Interviewer: The target is a bacterial GmrSD restriction endonucleases N-terminal domain-containing protein.

Target sequence: MSSEEVLLDIEQQIDKVHTQSLDLSFNELLDMYESGELDISPDYQRLFRWTEGARSRFIESLLLEMPVPPIYVVETENGVYQLIDGLQRFSSYLHLRGELIAEHMEIQKGEKLTFSDCDILKSLNGLTYDDLPLALKIKLKRSFVRVEVVRKGSDNKFKYHMFKRLNTGGEAPGREHTLINIHPKKTCAR

Starting binder: SDEYYDEVVDYAKQVFELLEKAPPPTKEEVKEMRMAIMELLDKVSDEKLRRYLIYFLILLAMQ

Co-folded model of the target and the binder:
């Protein structure tokens, strides 16, 4: 199937994406958000949709030390990180800490998540962050997540590979497919 | 195969078509595509499909 082949080829190109991987605590992410170093566009913020139960179970999973999927950001010219993936998880943490503004869900700054529908740590249900013992507050603040940073000016290779994929969709010279190596190899050889 | 496979393939085609457009796409057309992909990304749990959608968002951000 040509559609399946397109996706497989894209997967190979994804490995050529230049990113900087950071391991940041949620407390550091919160500090960056408050200072404007991490930005969530208003249009993107309106996609926040998790229920209070889903938010609560995510925070529960942090306390249980379950792995957290990476968060993806794009670094702008000004050095500001713009969020492109991780909205539900990060907004849930913001809600926990009383730092979320989500008008479409009638959430105002200062309003904190009240735990609900936790199914493992059921004693959390009905509590807020402020009700937690200090040890659990610290554990949540020090929960780490991988942050993948994409720099805006570094990826001319993406545009080249994208153009080759579009041409391949119509008439793919099988051996000329390895021309993807010509552009990057010429750059590397120099 | 995955529940969202066909949607991801459709977005791949739409992203490539948008980025090859002549005249170049407007800022609003790019924004509309980004928002649609971000909305789908929040629904997809399959790791491979998520990586494709993130890749499309990266391509659109480099525009």
């Amino acid at each position: 199937m040509s559609s399946e082949e397109v996706l497989l080829d894209i997967e190979q190109q994804i490995d050529k994406v230049h990113t900087q991987s950071l391991d940041l605590s949620f407390n550091e992410l919160l500090d960056m958000y408050e200072s404007g170093e991490l930005d969530i566009s208003p249009d993107y913020q309106r996609l926040f949709r998790w229920t209070e139960g889903a938010r609560s179970r995510f925070i529960e999973s942090l306390l249980l030390e379950m792995p957290v999927p990476p968060i993806y950001v794009v670094e702008t010219e000004n050095g500001v990180y713009q969020l492109i993936d991780g909205l539900q998880r990060f907004s849930s943490y913001l809600h926990l800490r009383g730092e979320l503004i989500a008008e479409h869900m009638e959430i105002q700054k200062g309003e904190k998540l009240t735990f609900s529908d936790c199914d493992i740590l059921k004693s959390l249900n009905g509590l807020t962050y402020d009700d937690l013992p200090l040890a659990l507050k610290i554990k949540l603040k020090r929960s780490f997540v991988r942050v993948e940073v994409v720099r805006k000016g570094s990826d001319n290779k993406f545009k080249y590979h994208m153009f080759k994929r579009l041409n391949t969709g119509g008439e793919a010279p099988g051996r000329e497919h390895t021309l993807i190596n010509i552009h990057p190899k010429k750059t590397c050889a120099r | 195969s995955d529940e969202y496979y066909d949607e991801v393939v459709d977005y791949a085609k739409q992203v490539f078509e948008l980025l090859e457009k002549a005249p170049p796409p407007t800022k609003e057309e790019v924004k509309e595509m980004r928002m649609a992909i971000m909305e789908l990304l929040d629904k997809v749990s399959d790791e491979k499909l998520r990586r494709y959608l993130i890749y499309f968002l990266i391509l659109l951000a480099m525009q």

Designer: Every structure and outcome here is a computed prediction, not a laboratory measurement.

Interviewer: Take I to W at position 54, in the binder's third helix, where isoleucine rests against target Y72 and D85. Does the binder hold on any differently?

Designer: Yes, its predicted hold weakens. The mutant has no reliable placement on the target, so tryptophan may simply be too bulky here.

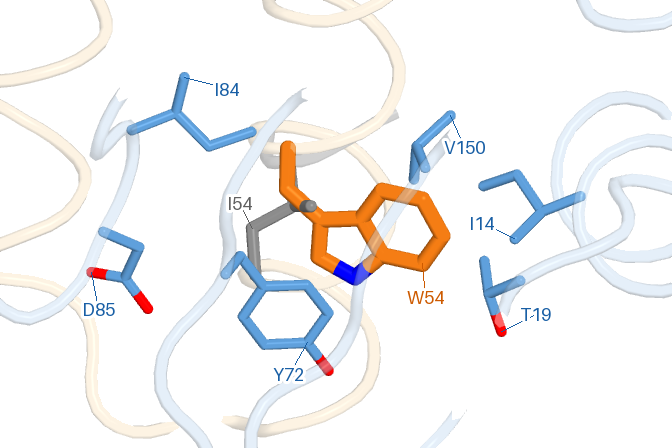
I to W at position 54, with the old side chain gray, the new one orange, and target residues including Y72 and D85 blue. Dashes in these pictures mark polar contacts in a single prediction; only those that persist from model to model count as bonds in the text.

Interviewer: Next door, binder Y55 lies against target I10, I14 and V17. Does Y to F at position 55 at least equal the parent sequence?

Designer: Yes, it's predicted to match it. Phenylalanine keeps those hydrophobic partners, suggesting the hydroxyl adds little. We keep the parent sequence.

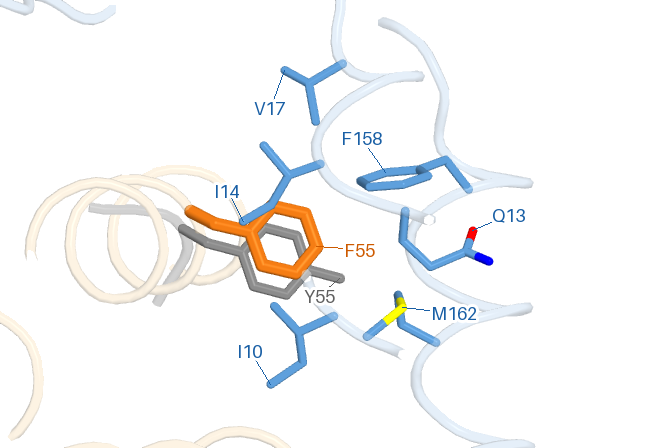
Y to F at position 55, with target I10, I14 and V17.

Interviewer: In the first helix, binder F16 touches target I10. What happens with F to Y at position 16?

Designer: Predicted binding improves, and this becomes the parent sequence. The ring now meets target F163 instead. Its hydroxyl may favor a more exposed position beside that aromatic partner.

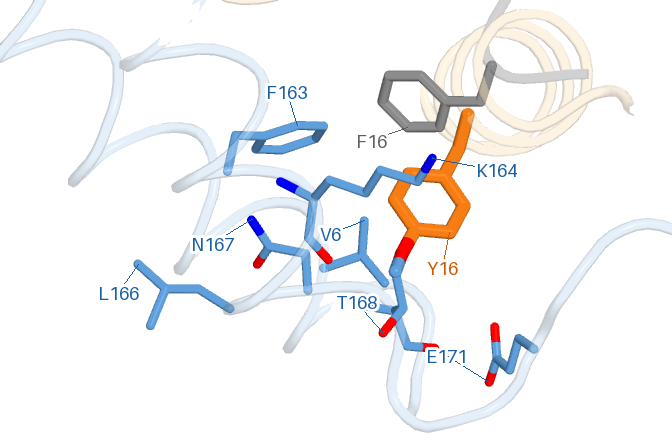
F to Y at position 16, with target V6, F163 and N167.

Interviewer: Assume E to K at position 20, where the binder's glutamate has no stable partner. Is binding predicted to drop?

Designer: No, it's predicted to stay level. Lysine finds no lasting contact either, which probably explains why reversing the charge matters little. The edit isn't kept.

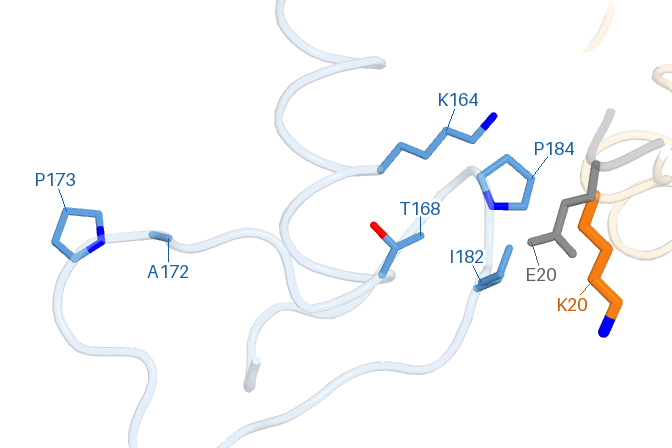
E to K at position 20, with target K164, T168 and P173.

Interviewer: Now V to I at position 9, Y to F at position 11, and K to R at position 31. Binder V9 touches target S3 and L7, Y11 has no steady contact, and K31, in the second helix, forms a salt bridge with target D43. Up, down or flat?

Designer: Flat in the prediction, so none carries forward. I9 keeps the same partners, F11 stays unengaged, and R31 preserves the salt bridge. Similar chemistry seems to do the same jobs.

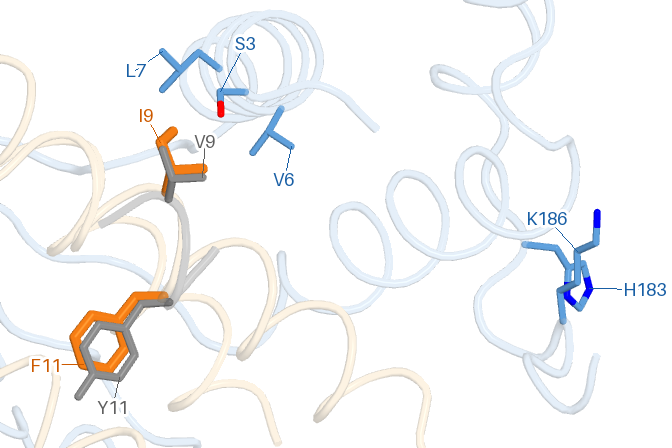
V to I at position 9 and Y to F at position 11, with target S3, V6 and L7.

Interviewer: Suppose we combine K to I at position 13, K to E at position 43, and Y to F at position 55. Binder K13 hydrogen-bonds to target S3, K43 grazes target R49, and Y55 covers the I10 patch. Does the grip change?

Designer: Yes, it's predicted to tighten, and all three enter the parent sequence. The binder repositions, F55 adds target Q13, and binder L59 reaches target Y160. Neither I13 nor E43 has a steady partner. Removing a positive charge near target R49 might help, but no single edit can take the credit.

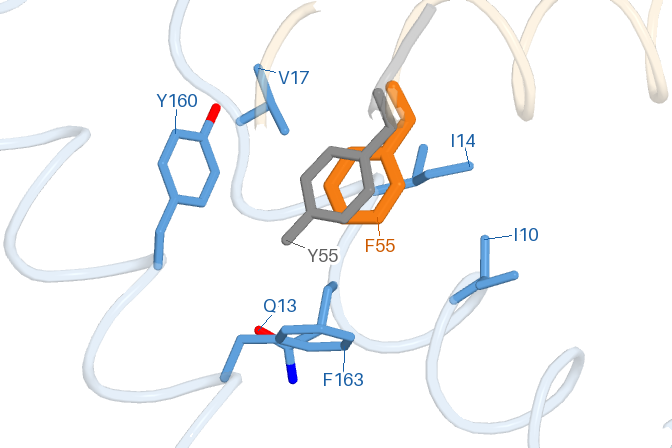
Y to F at position 55, with target I10, Q13, I14 and V17.

Interviewer: Does K to L at position 31, replacing the lysine paired with target D43, at least match the parent sequence?

Designer: No, it's predicted to fall far short. Leucine touches D43 but cannot form a salt bridge. The binder shifts, its M35 losing target D43 and Y44, and its M38 losing target I84. Since arginine was tolerated in an earlier mutant, positive charge here probably anchors the second helix.

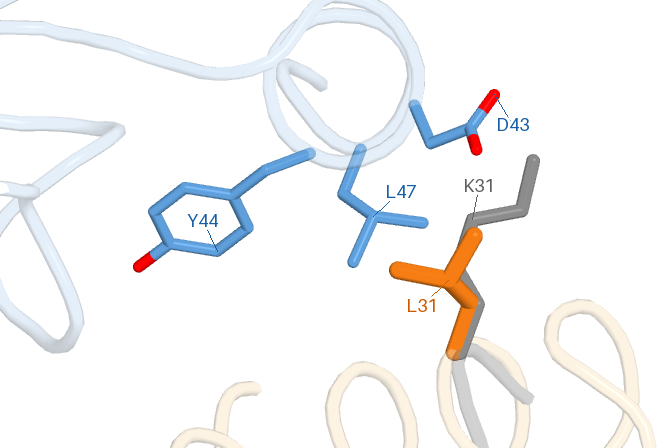
K to L at position 31, with the old binder overlaid on the new pose beside target D43, Y44 and L47.

Interviewer: Near the binder's C-terminus, M62 leans on target K152 and N156. What about M to D at position 62?

Designer: Modelled binding gets weaker, so we leave it. The binder moves, and aspartate meets target K159 without forming a salt bridge. A short, charged side chain probably can't replace methionine's long, nonpolar surface.

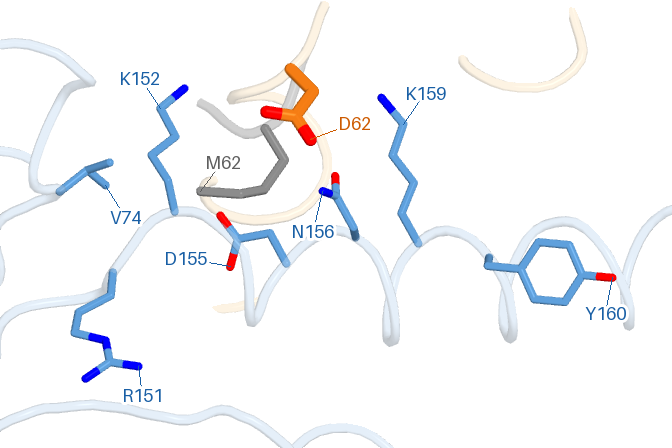
M to D at position 62, with target K152, N156 and K159.

Interviewer: Binder Y16 now sits against target N167. Would Y to R at position 16 lower predicted binding?

Designer: No, it's predicted to hold steady, although arginine only brushes target M1 and F163. A ring apparently isn't essential, and a long side chain with a polar tip may suffice. Tyrosine stays.

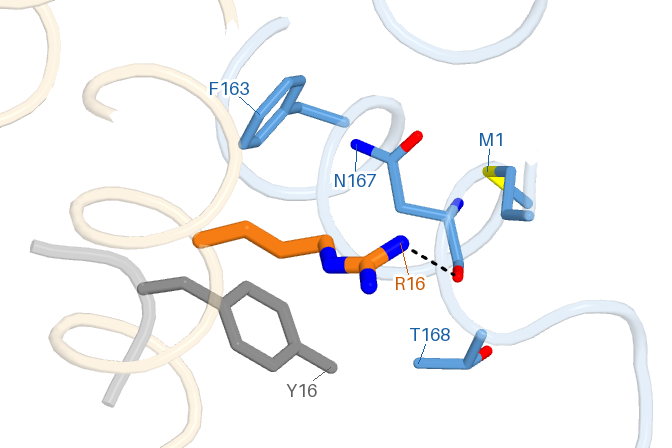
Y to R at position 16, with target M1, F163 and N167.

Interviewer: Consider R to I at position 34 with Y to M at position 52. Binder R34 has no regular partner, while Y52 contacts target L7, I10, E11 and I14 and hydrogen-bonds to E11. Up, down or flat?

Designer: Down, as modelled, and neither is kept. I34 stays unengaged, while M52 keeps the packing but loses the hydrogen bond. The binder shifts, and its A61 leaves target V74. The missing bond is a plausible cause, but either edit could contribute.

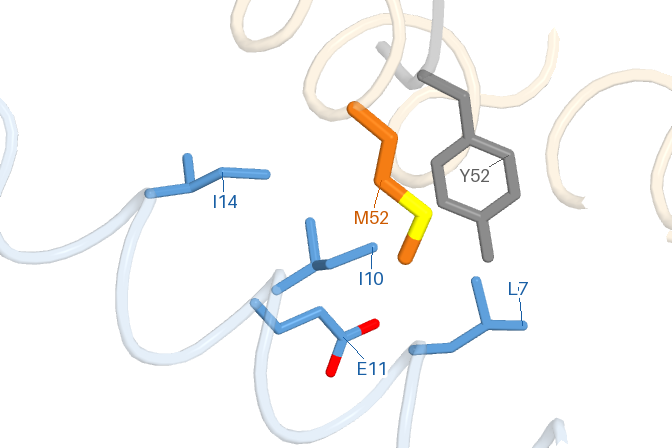
Y to M at position 52, with target L7, I10, E11 and I14.

Interviewer: Binder M35 rests on target D43 and Y44, and A61 on target V74. Do M to N at position 35 and A to T at position 61 alter the hold?

Designer: Yes, it's predicted to loosen, so both are dropped. T61 still meets V74, but N35 only skims target D43 and L47, and binder L59 loses target Y160 as the pose changes. Asparagine may be too short and polar, though its effect isn't isolated.

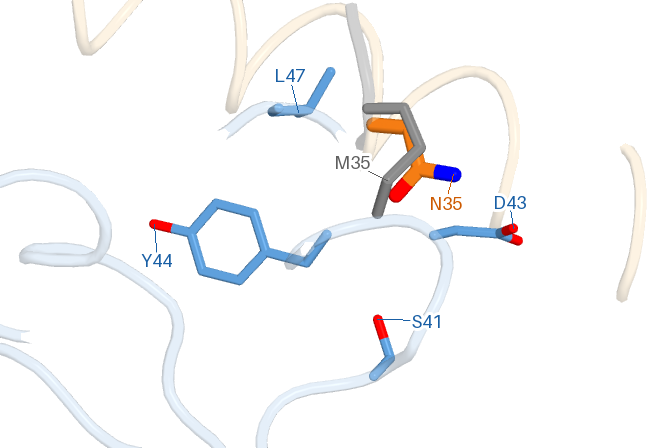
M to N at position 35, with target D43, Y44 and L47.

Interviewer: Pair R to I at position 34, the unpartnered arginine, with R to Q at position 50. Binder R50 forms a salt bridge with target D85, close to the like-charged R89. Is this mutant at least as good as the parent sequence?

Designer: No, it falls short in the prediction. Neither new residue makes a steady contact, and the binder shifts. The salt bridge may outweigh the nearby repulsion, but both weaker mutants carrying I34 leave that edit under suspicion too.

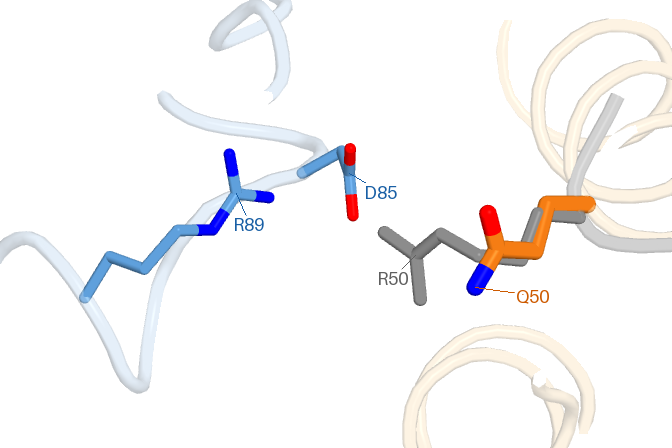
R to Q at position 50, with target D85 and R89.

Interviewer: What happens with V to Y at position 9, A to S at position 12, and Y to F at position 16? Binder V9 touches target S3 and L7, A12 grazes V6 and I10, and Y16 meets N167.

Designer: Predicted binding gets much weaker, and we discard them. F16 contacts target K164 and N167, but Y9 merely brushes H177 and S12 has no steady partner. Binder F56 also loses target I10. Added bulk and polarity may push the first helix off this hydrophobic face, though the edits can't be separated.

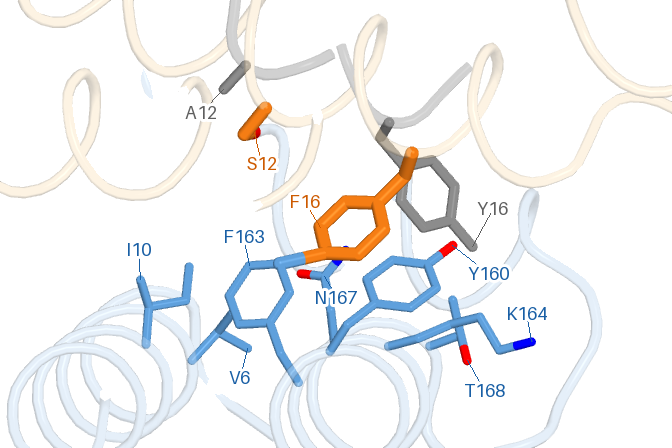
Y to F at position 16 and A to S at position 12, with target V6, I10, K164 and N167.

Interviewer: Assume E to K at position 20 and A to G at position 22. Binder E20 now touches target K164, while A22, in a loop, has no stable contact. Is binding predicted to drop?

Designer: No, it's predicted to rise, giving a new parent sequence. In a shifted pose, K20 forms a salt bridge with target D9 and lies against F163 and N167. Binder I13 reaches target S3 and L7, and Y11 reaches I182. Lysine alone made little difference earlier, so glycine's flexibility or the intervening edits may enable this arrangement.

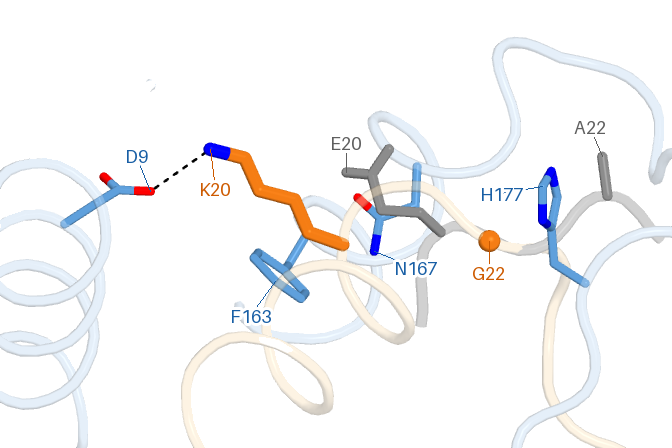
E to K at position 20 and A to G at position 22, with the old binder overlaid on the new pose beside target D9, F163 and N167.

Interviewer: Take K to R at position 21 and L to W at position 59. Binder K21 grazes target N167, and L59 sits against Y160. Up, down or flat?

Designer: Sharply down in the prediction, so neither stays. R21 only skims target L166 and G170 through A172, and W59 has no steady contact. Binder Y16 and K20 both lose target F163. Tryptophan's bulk may displace the binder, but arginine could share the blame.

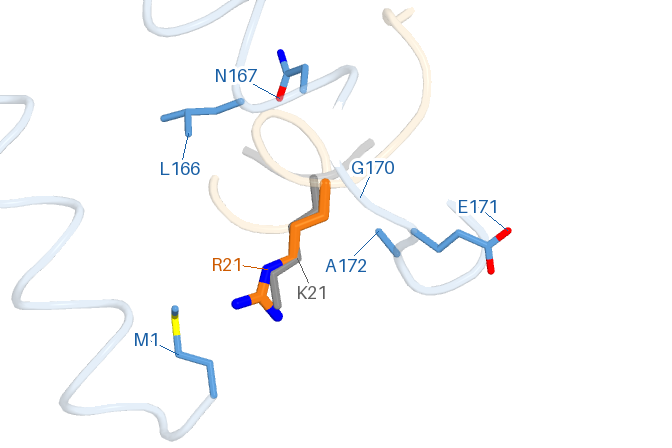
K to R at position 21, with target L166, N167, G170, E171 and A172.

Interviewer: Which design comes out best?

Designer: The current parent sequence, carrying I13, Y16, K20, G22, E43 and F55. It has a confidently modelled interface and is predicted to bind far better than the start.

Final binder: SDEYYDEVVDYAIQVYELLKKGPPPTKEEVKEMRMAIMELLDEVSDEKLRRYLIFFLILLAMQ

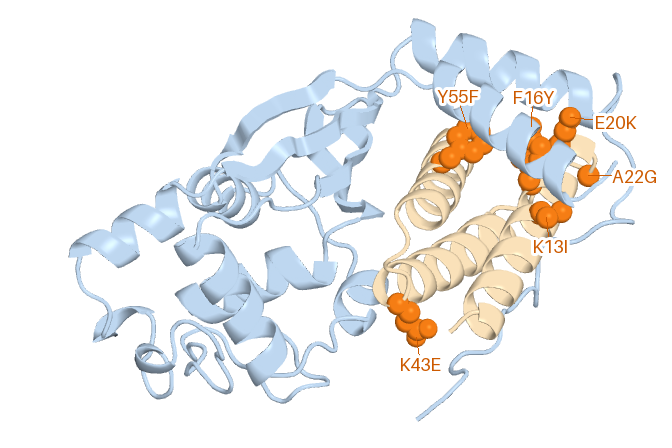
The final complex, with the target pale blue, the binder pale orange, and side chains that differ from the start as orange spheres.

Interviewer: What does this target want from a binder?

Designer: The predictions favor hydrophobic packing supported by complementary charges. Binder I13, Y16, Y52 and F55 cover the target helix running from S3 to V17, with the tyrosines hydrogen-bonding to target D9 and E11. Binder M35 and M38 cover target Y44, I54 meets Y72, and L59 and M62 meet Y160.

Positive charge is favored at binder position 31, facing target D43, and probably at 50 and 20, facing D85 and D9. Binder E43 pairs with target R49 in the final model.

The predictions argue against leucine at binder position 31, tryptophan at 54 and aspartate at 62. More tentatively, because those edits come in groups, they discourage large rings at 9 and 59, a short polar residue at 35, and removing the hydrogen bond at 52.